Engineer: This site on UPF0310 protein CDO73_17965, from Bacillales, mixes oily and aromatic side chains with charged and polar ones. A binder has to cover the former without stranding the latter away from water. We begin with a 90-residue minibinder.

The target is: MLPGTRYWMGVVSADHADRAISQGIAQTCHGKAYPLSRMKAGDWLIYYSPRAERNGGSPVQAFTAIGQALDDRVYRHAMSETFVPHRRDMRYLPAKPVRIAGLLEQLSFTRGRRSWGQAFRFGQFEIEPDDFRLIAGLMLEDVGEDGFEQDAALCERQLEFEW

The starting binder is: SDEADVERAKALYRRLVEELEALRALRAASRGGGGSPEIRAVKKAILKQIRELRKLAKRLAKKFRDNPKKRPKLKNLRLDLRLIEVTVAL

The two are predicted to dock like this:
């Protein structure tokens, strides 16, 4: 039996997330290898951006990117002679940003916490599948859909079924 | 019938998961191959099952639109089908 899919959160500035999308890569925790090495091909990554830029900028406090790891490779990429961060190749989806404020009571890693921002002090961490579905469902809603719609009209019959 | 639709949706979802696992295994063996006849056949089967399951999910979503217990489960199904479709396109 193949291992199940895992779901990851990465904490980066919004401008970093934009560059990651345009380049099709993931780079977290200041270019360290180990966080990326925990991911496998087919795993999903969501970026949370507290601010627009790494060293400040305006507040964003939103989930800004969602993508899938294309393979198992973690490789070094020289950006300068003194900075050779580690990267992974990613397929990012068209998505809209989603502010975290409306989700604080629902996410397992923020609900019931006075200082919910502490969850994001780690540059990359694994999240529960239900937390991923909640965020991804909102980020992907009405983006790239192929015509499927939900109608809020009255339920005509009641059926019970389970997954 | 409604009962038949529910049972068919469950069966299609189970088969879809099995086919996705098979696709992952075939891709691992071929190192990023999208070109083998086996991979193409499995991808085609998955996409057909996704289309069929979306039709069923749409009908069930209308029937359960005011059911607070079932509505989130159908939303999750729709999301799962979207994510599987993306995975197939890799």
């Amino acid at each position: 039996m193949l291992p199940g899919t895992r779901y990851w959160m990465g904490v980066v500035s919004a401008d970093h997330a934009d560059r990651a999308i345009s380049q099709g890569i993931a780079q977290t925790c200041h270019g360290k290898a180990y966080p990326l090495s925990r991911m496998k091909a087919g795993d999903w990554l969501i970026y949370y951006s507290p601010r627009a830029e790494r060293n400040g900028g305006s507040p964003v406090q939103a989930f800004t990117a969602i993508g899938q790891a294309l393979d198992d490779r973690v490789y070094r990429h020289a950006m300068s002679e003194t900075f050779v961060p580690h990267r992974r190749d990613m397929r990012y989806l068209p998505a809209k940003p989603v502010r975290i404020a409306g989700l604080l009571e629902q996410l397992s890693f923020t609900r019931g916490r006075r200082s919910w921002g502490q969850a994001f002090r780690f540059g990359q961490f694994e999240i529960e599948p239900d937390d991923f579905r909640l965020i991804a469902g909102l980020m992907l809603e009405d983006v790239g859909e192929d015509g499927f719609e939900q109608d809020a009209a009255l339920c005509e019959r009641q059926l019970e079924f389970e997954w | 019938s409604d009962e038949a639709d529910v049972e068919r949706a469950k069966a299609l979802y189970r088969r879809l998961v099995e086919e996705l696992e098979a696709l992952r295994a075939l891709r691992a063996a071929s190192r990023g191959g999208g070109g083998s006849p086996e991979i193409r056949a499995v991808k085609k089967a998955i996409l057909k099952q996704i289309r069929e399951l979306r039709k069923l999910a749409k009908r069930l979503a209308k029937k359960f639109r005011d059911n607070p217990k079932k509505r989130p489960k159908l939303k999750n199904l729709r999301l799962d089908l979207r994510l599987i479709e993306v995975t197939v396109a890799l």

Analyst: All structures and outcomes here are computational estimates, and none has been measured. The binder starts out relying on its third helix. Its Leu79 lies against target Arg133, Ala136 and Gly137, its Leu83 against Trp44 and Phe132, and its Asp80 forms a salt bridge with Arg133. Each candidate is compared with the parent, the best design so far.

Engineer: Does a candidate with tyrosine in place of Val6 and glutamate in place of Lys75 outperform the parent?

Analyst: No, they are predicted to perform alike. Position 6, in the first helix, has no lasting target contact either way. In the third helix, Lys75 only grazes target Gln150, and glutamate finds no regular partner. The pose shifts, but neither edit is kept.

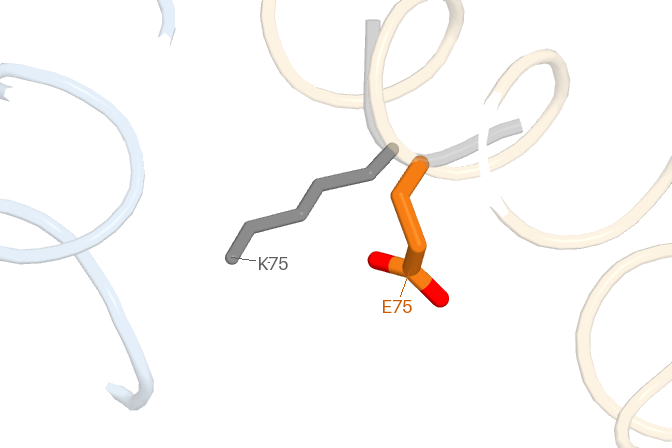
Glutamate in place of Lys75, with the old side chain gray and the new orange; target residues, blue in close-ups, are too distant to appear here. The close-ups each come from a single predicted structure, whose polar contacts are dashed; some don't hold up in repeat predictions, and the text doesn't count them.

Engineer: How would you sort tyrosine in place of Leu83: stronger binder, weaker binder or no change?

Analyst: A far weaker binder, by prediction, so leucine stays. It rests on target Trp44 and Phe132, whereas the tyrosine candidate has no reliable pose to inspect. One inference is that this aromatic patch accommodates a polar hydroxyl poorly.

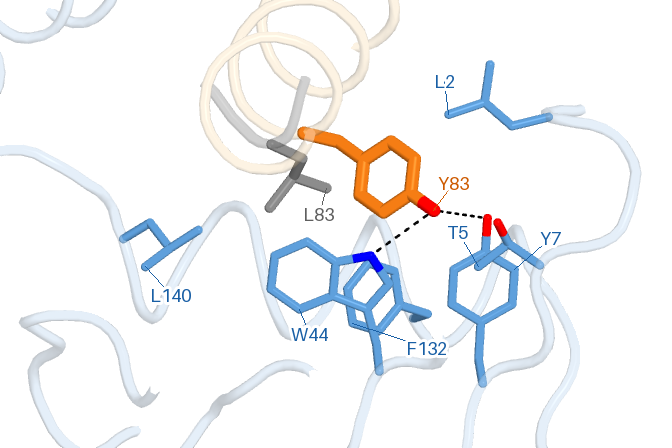
Tyrosine in place of Leu83, with target Tyr7, Trp44, Phe132 and Leu140.

Engineer: What is your best estimate for tryptophan in place of Asp2 with aspartate in place of Phe64?

Analyst: Binding is preserved, by this estimate. Position 2 stays out of steady contact, and position 64, in the second helix, goes from no partner to brushing target Leu159. The binder shifts and its Tyr13 meets target Trp163, but the parent stands.

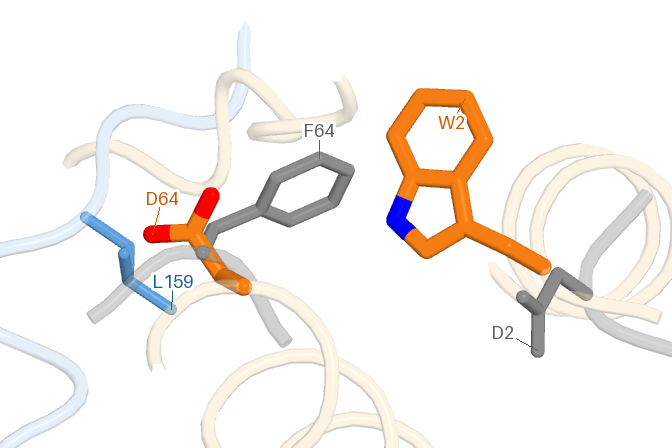
Aspartate in place of Phe64 and tryptophan in place of Asp2, with target Leu159.

Engineer: Does serine in place of Val86 outperform the parent?

Analyst: Yes, it is predicted to outperform, and it carries forward. Valine, late in the third helix, touches target Trp44 and Leu93 and makes a backbone hydrogen bond to Arg91. Serine gives up Leu93, keeps the rest and adds hydrogen bonds to target Gln68 and Arg91. The pose shifts too, bringing binder Arg82 onto target Leu140 and binder Leu83 onto Met1. A smaller side chain may simply sit better against these strands, so the new bonds need not be the cause.

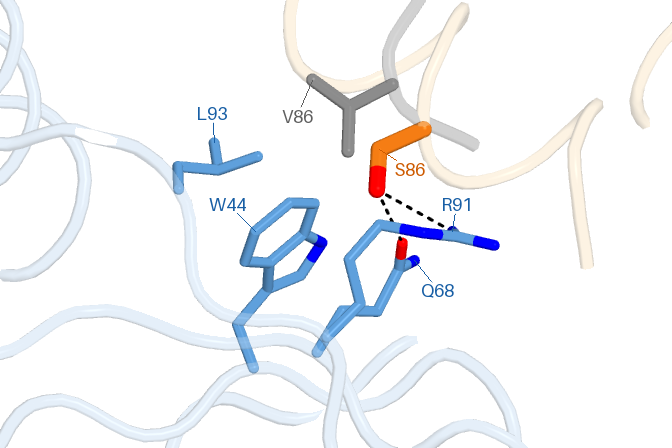
Serine in place of Val86, with target Trp44, Gln68, Arg91 and Leu93.

Engineer: Sort phenylalanine in place of Lys75 plus valine in place of Arg82: stronger, weaker or unchanged?

Analyst: Stronger in the prediction, and both edits join the parent. Position 75 trades a salt bridge with target Glu141 for a ring lying across Gly137, Val143, Gln150, Leu154 and Cys155. Position 82 gives up hydrogen bonds to the target backbone at Leu140 and Val143, and now leans on Asp142 and Val143. As the binder shifts, its first helix reaches target Phe161 and Trp163. Burying more nonpolar surface plausibly helps, but neither edit can be credited alone.

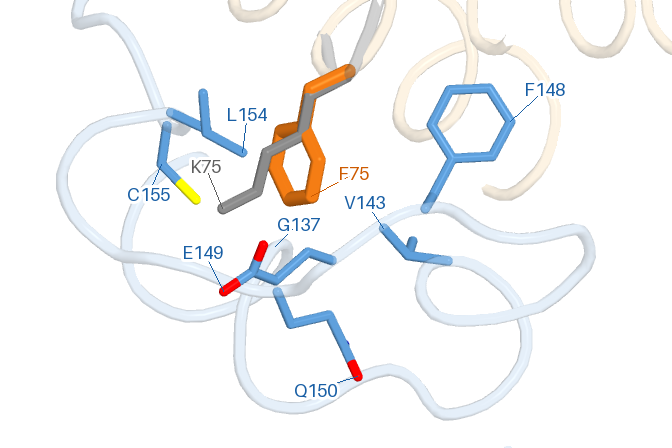
Phenylalanine in place of Lys75, with target Gly137, Val143, Gln150, Leu154 and Cys155.

Engineer: Would aspartate in place of Glu21 with glutamine in place of Ser86 strengthen, weaken or preserve binding?

Analyst: Weaken it, by this estimate, so both are dropped. Position 21, in the first helix, loses a faint touch on target Leu2. Glutamine at 86 contacts target Trp44, Gln68, Arg91 and Leu93 but lacks serine's hydrogen bond to Gln68, and salt bridges rearrange elsewhere. The longer side chain may crowd the strands, though the paired edit leaves that uncertain.

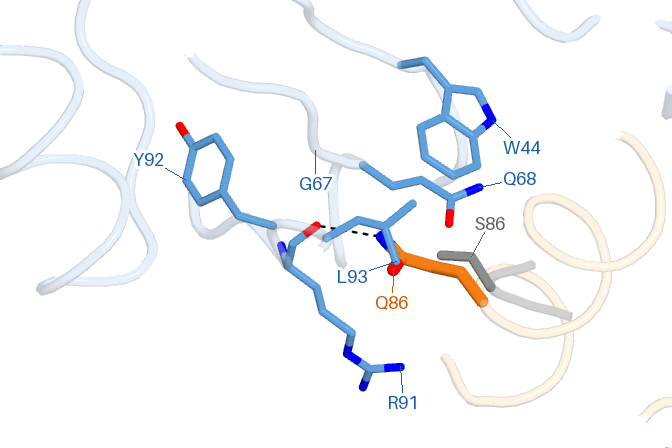
Glutamine in place of Ser86, with target Trp44, Gln68, Arg91 and Leu93.

Engineer: Does methionine in place of Lys70 with phenylalanine in place of Ile84 beat the parent?

Analyst: Yes, its modelled binding is better, and it becomes the parent. Both positions are in the third helix. Position 70 only skims target Trp163 before and after. Ile84 has no steady partner, but phenylalanine reaches target Met1 and Leu2. Binder Tyr13 also gains a hydrogen bond to the Met1 backbone, and binder Val17 meets Pro3, while some second-helix contacts go. The ring may help hold the target's nonpolar amino terminus, although this pair does not isolate it.

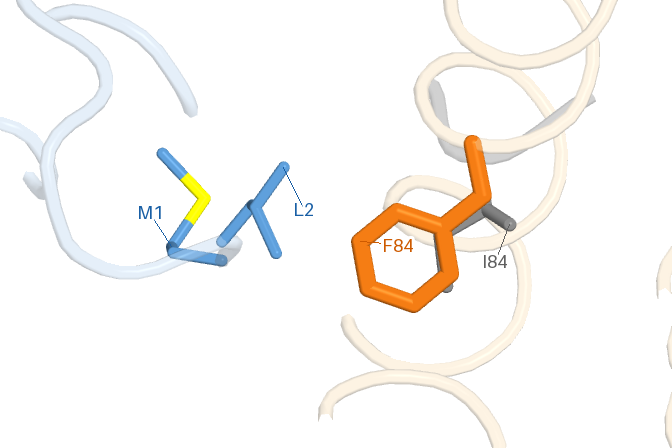
Phenylalanine in place of Ile84, with target Met1 and Leu2.

Engineer: Which bin takes glutamate in place of Leu79 with glutamine in place of Leu83: stronger, weaker or no change?

Analyst: Far weaker, as computed, so both leucines remain. Leu79 covers target Arg133, Ala136, Gly137 and Val143, while glutamate retains only Gly137. Glutamine at 83 still meets target Trp44 and Phe132, and even adds Met1 and a hydrogen bond to Tyr7. The likely cost is stripping water from charged and polar groups where leucine buries easily, though the two edits' shares are unknown.

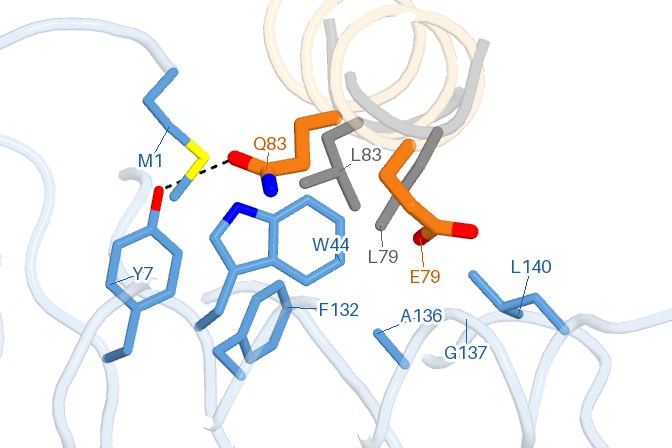
Glutamate in place of Leu79 and glutamine in place of Leu83, with target Tyr7, Trp44, Phe132, Ala136 and Gly137.

Engineer: What do you estimate for valine in place of Arg31?

Analyst: It is expected to preserve binding. Neither side chain engages the target consistently from this binder loop, and the parent is unchanged.

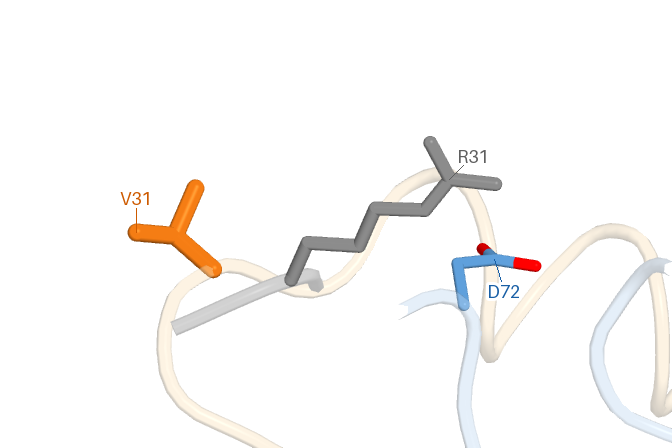
Valine in place of Arg31, with target Asp72.

Engineer: Does histidine in place of Arg71 with lysine in place of Ala89 outperform the parent?

Analyst: No, they perform alike in the prediction, and neither is adopted. Histidine still touches target Asp151 but loses arginine's salt bridge to it. At the other end of the third helix, position 89 bonds to target Arg91 through its backbone, which lysine also supplies.

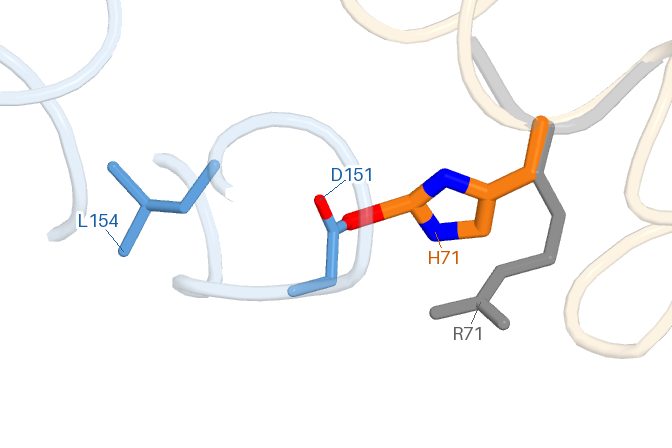
Histidine in place of Arg71, with target Asp151 and Leu154.

Engineer: Stronger, weaker or no change for glutamate in place of Lys69 with alanine in place of Arg78?

Analyst: No change is predicted, so the parent stays. Loop position 69 loses a glancing contact with target Gln158. Arg78 lies on target Val143 and bonds to its backbone, while alanine hardly reaches it. That bond appears dispensable, or perhaps new contacts from binder Ala61 and Phe75 compensate.

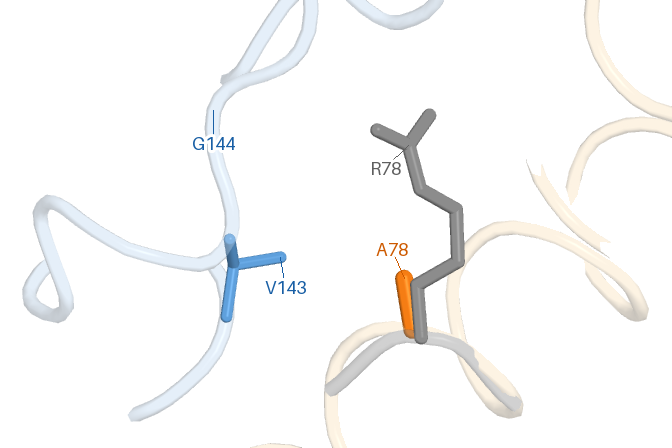
Alanine in place of Arg78, with target Val143 and Gly144.

Engineer: Could you estimate the effect of alanine in place of both Pro72 and Ser86?

Analyst: Binding is preserved, by this estimate, and the parent is retained. Position 72, early in the third helix, moves from target Gln158 to Glu156. Alanine at 86 keeps target Trp44 and the backbone bond to Arg91, but loses both side-chain hydrogen bonds. This suggests that smallness matters more there than the hydroxyl.

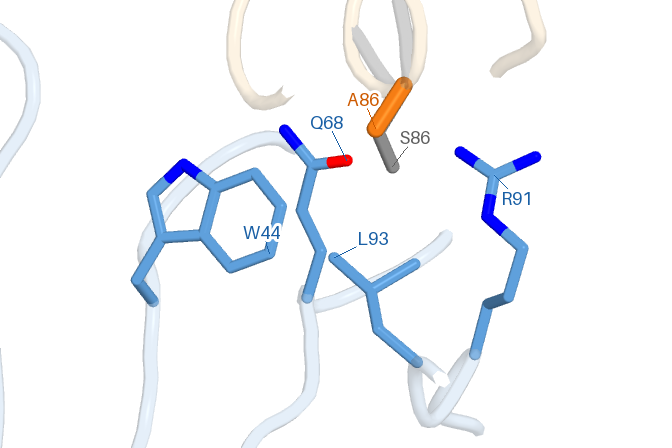
Alanine in place of Ser86, with target Trp44, Gln68, Arg91 and Leu93.

Engineer: Does glutamine in place of Arg71 do better than the parent?

Analyst: No, their computed binding is similar, and arginine stays. Glutamine gives up the salt bridge with target Asp151 and only brushes Gly147 and Phe148, while binder Ala61 and Leu74 settle onto Phe148. The bridge seems to add little overall, as is common where water competes for charges.

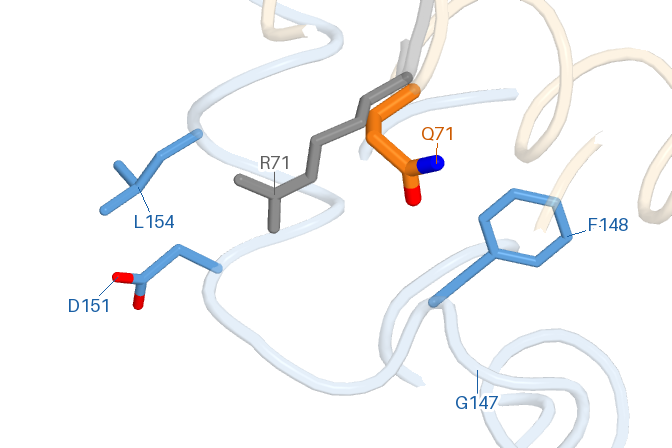
Glutamine in place of Arg71, with target Gly147, Phe148, Asp151 and Leu154.

Engineer: How would you sort valine in place of Pro72 with phenylalanine in place of Leu83?

Analyst: Under no predicted change, so neither carries forward. Valine exchanges target Gln158 for Ala152, Ala153, Glu156 and Leu159. Phenylalanine keeps target Trp44 and Phe132 and adds Met1 and Ala136. The extra contacts bring no evident gain, but a ring apparently fits at 83. That points to the hydroxyl as tyrosine's problem, although the surrounding designs differ.

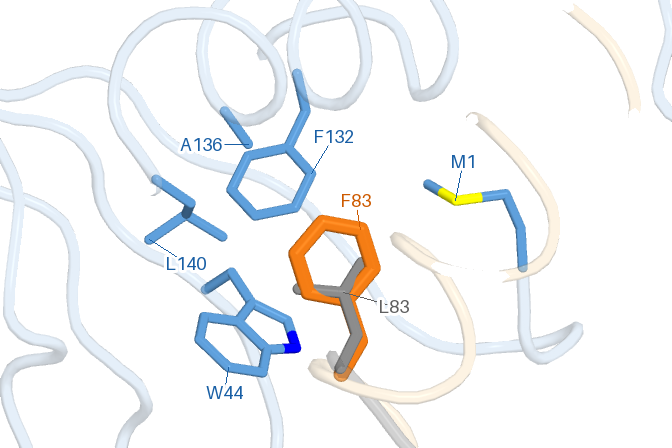
Phenylalanine in place of Leu83, with target Met1, Trp44, Phe132 and Ala136.

Engineer: Does leucine in place of Phe84 strengthen, weaken or preserve binding?

Analyst: It weakens it, by this estimate, so phenylalanine is kept. Leucine holds target Met1 but loses Leu2. Despite new contacts elsewhere, binder Tyr13 lets go of target Met1 and Trp163, and binder Val17 leaves Pro3. This single edit supports a role for the ring, probably in seating the target's amino terminus against the first helix.

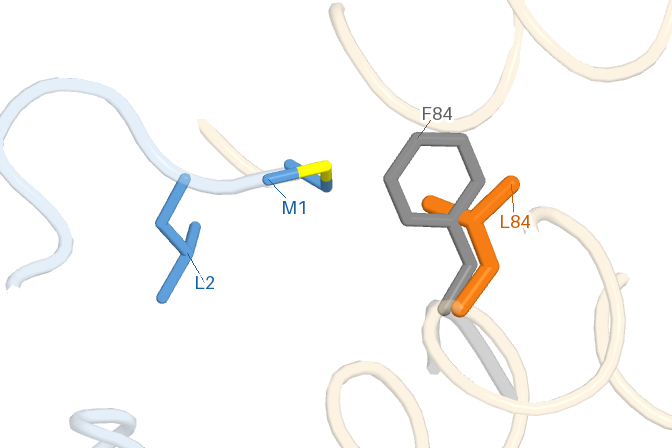
Leucine in place of Phe84, with target Met1 and Leu2.

Engineer: Which design comes out best overall?

Analyst: The one carrying Met70, Phe75, Val82, Phe84 and Ser86. It is predicted to bind far better than the start, with a confidently modelled interface.

Its sequence is: SDEADVERAKALYRRLVEELEALRALRAASRGGGGSPEIRAVKKAILKQIRELRKLAKRLAKKFRDNPKMRPKLFNLRLDLVLFESTVAL

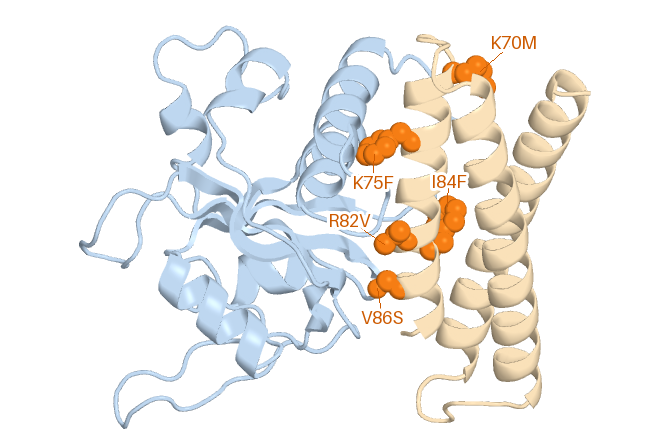
The whole final complex, with the target pale blue, the binder pale orange and side chains that differ from the start as orange spheres.

Engineer: What does this target want from a binder?

Analyst: The predictions favor a helix with a nonpolar center: Leu79 against target Ala136, Gly137 and Val143, and leucine or phenylalanine at 83 against target Trp44 and Phe132. They favor an aromatic ring at 84 for target Met1 and Leu2, and a small residue at 86 whose backbone bonds to target Arg91. Binder Phe75 and Val82 are favored as a pair, with the ring covering the target patch around Val143, Phe148 and Cys155. Binder Asp80 retains its salt bridge with target Arg133, though no edit tests it.

They disfavor polar or charged groups in the 79 and 83 pair, leucine at 84 and probably a long side chain at 86. Edits away from the interface, or to peripheral polar contacts such as those of binder Arg71 and Arg78, make little predicted difference.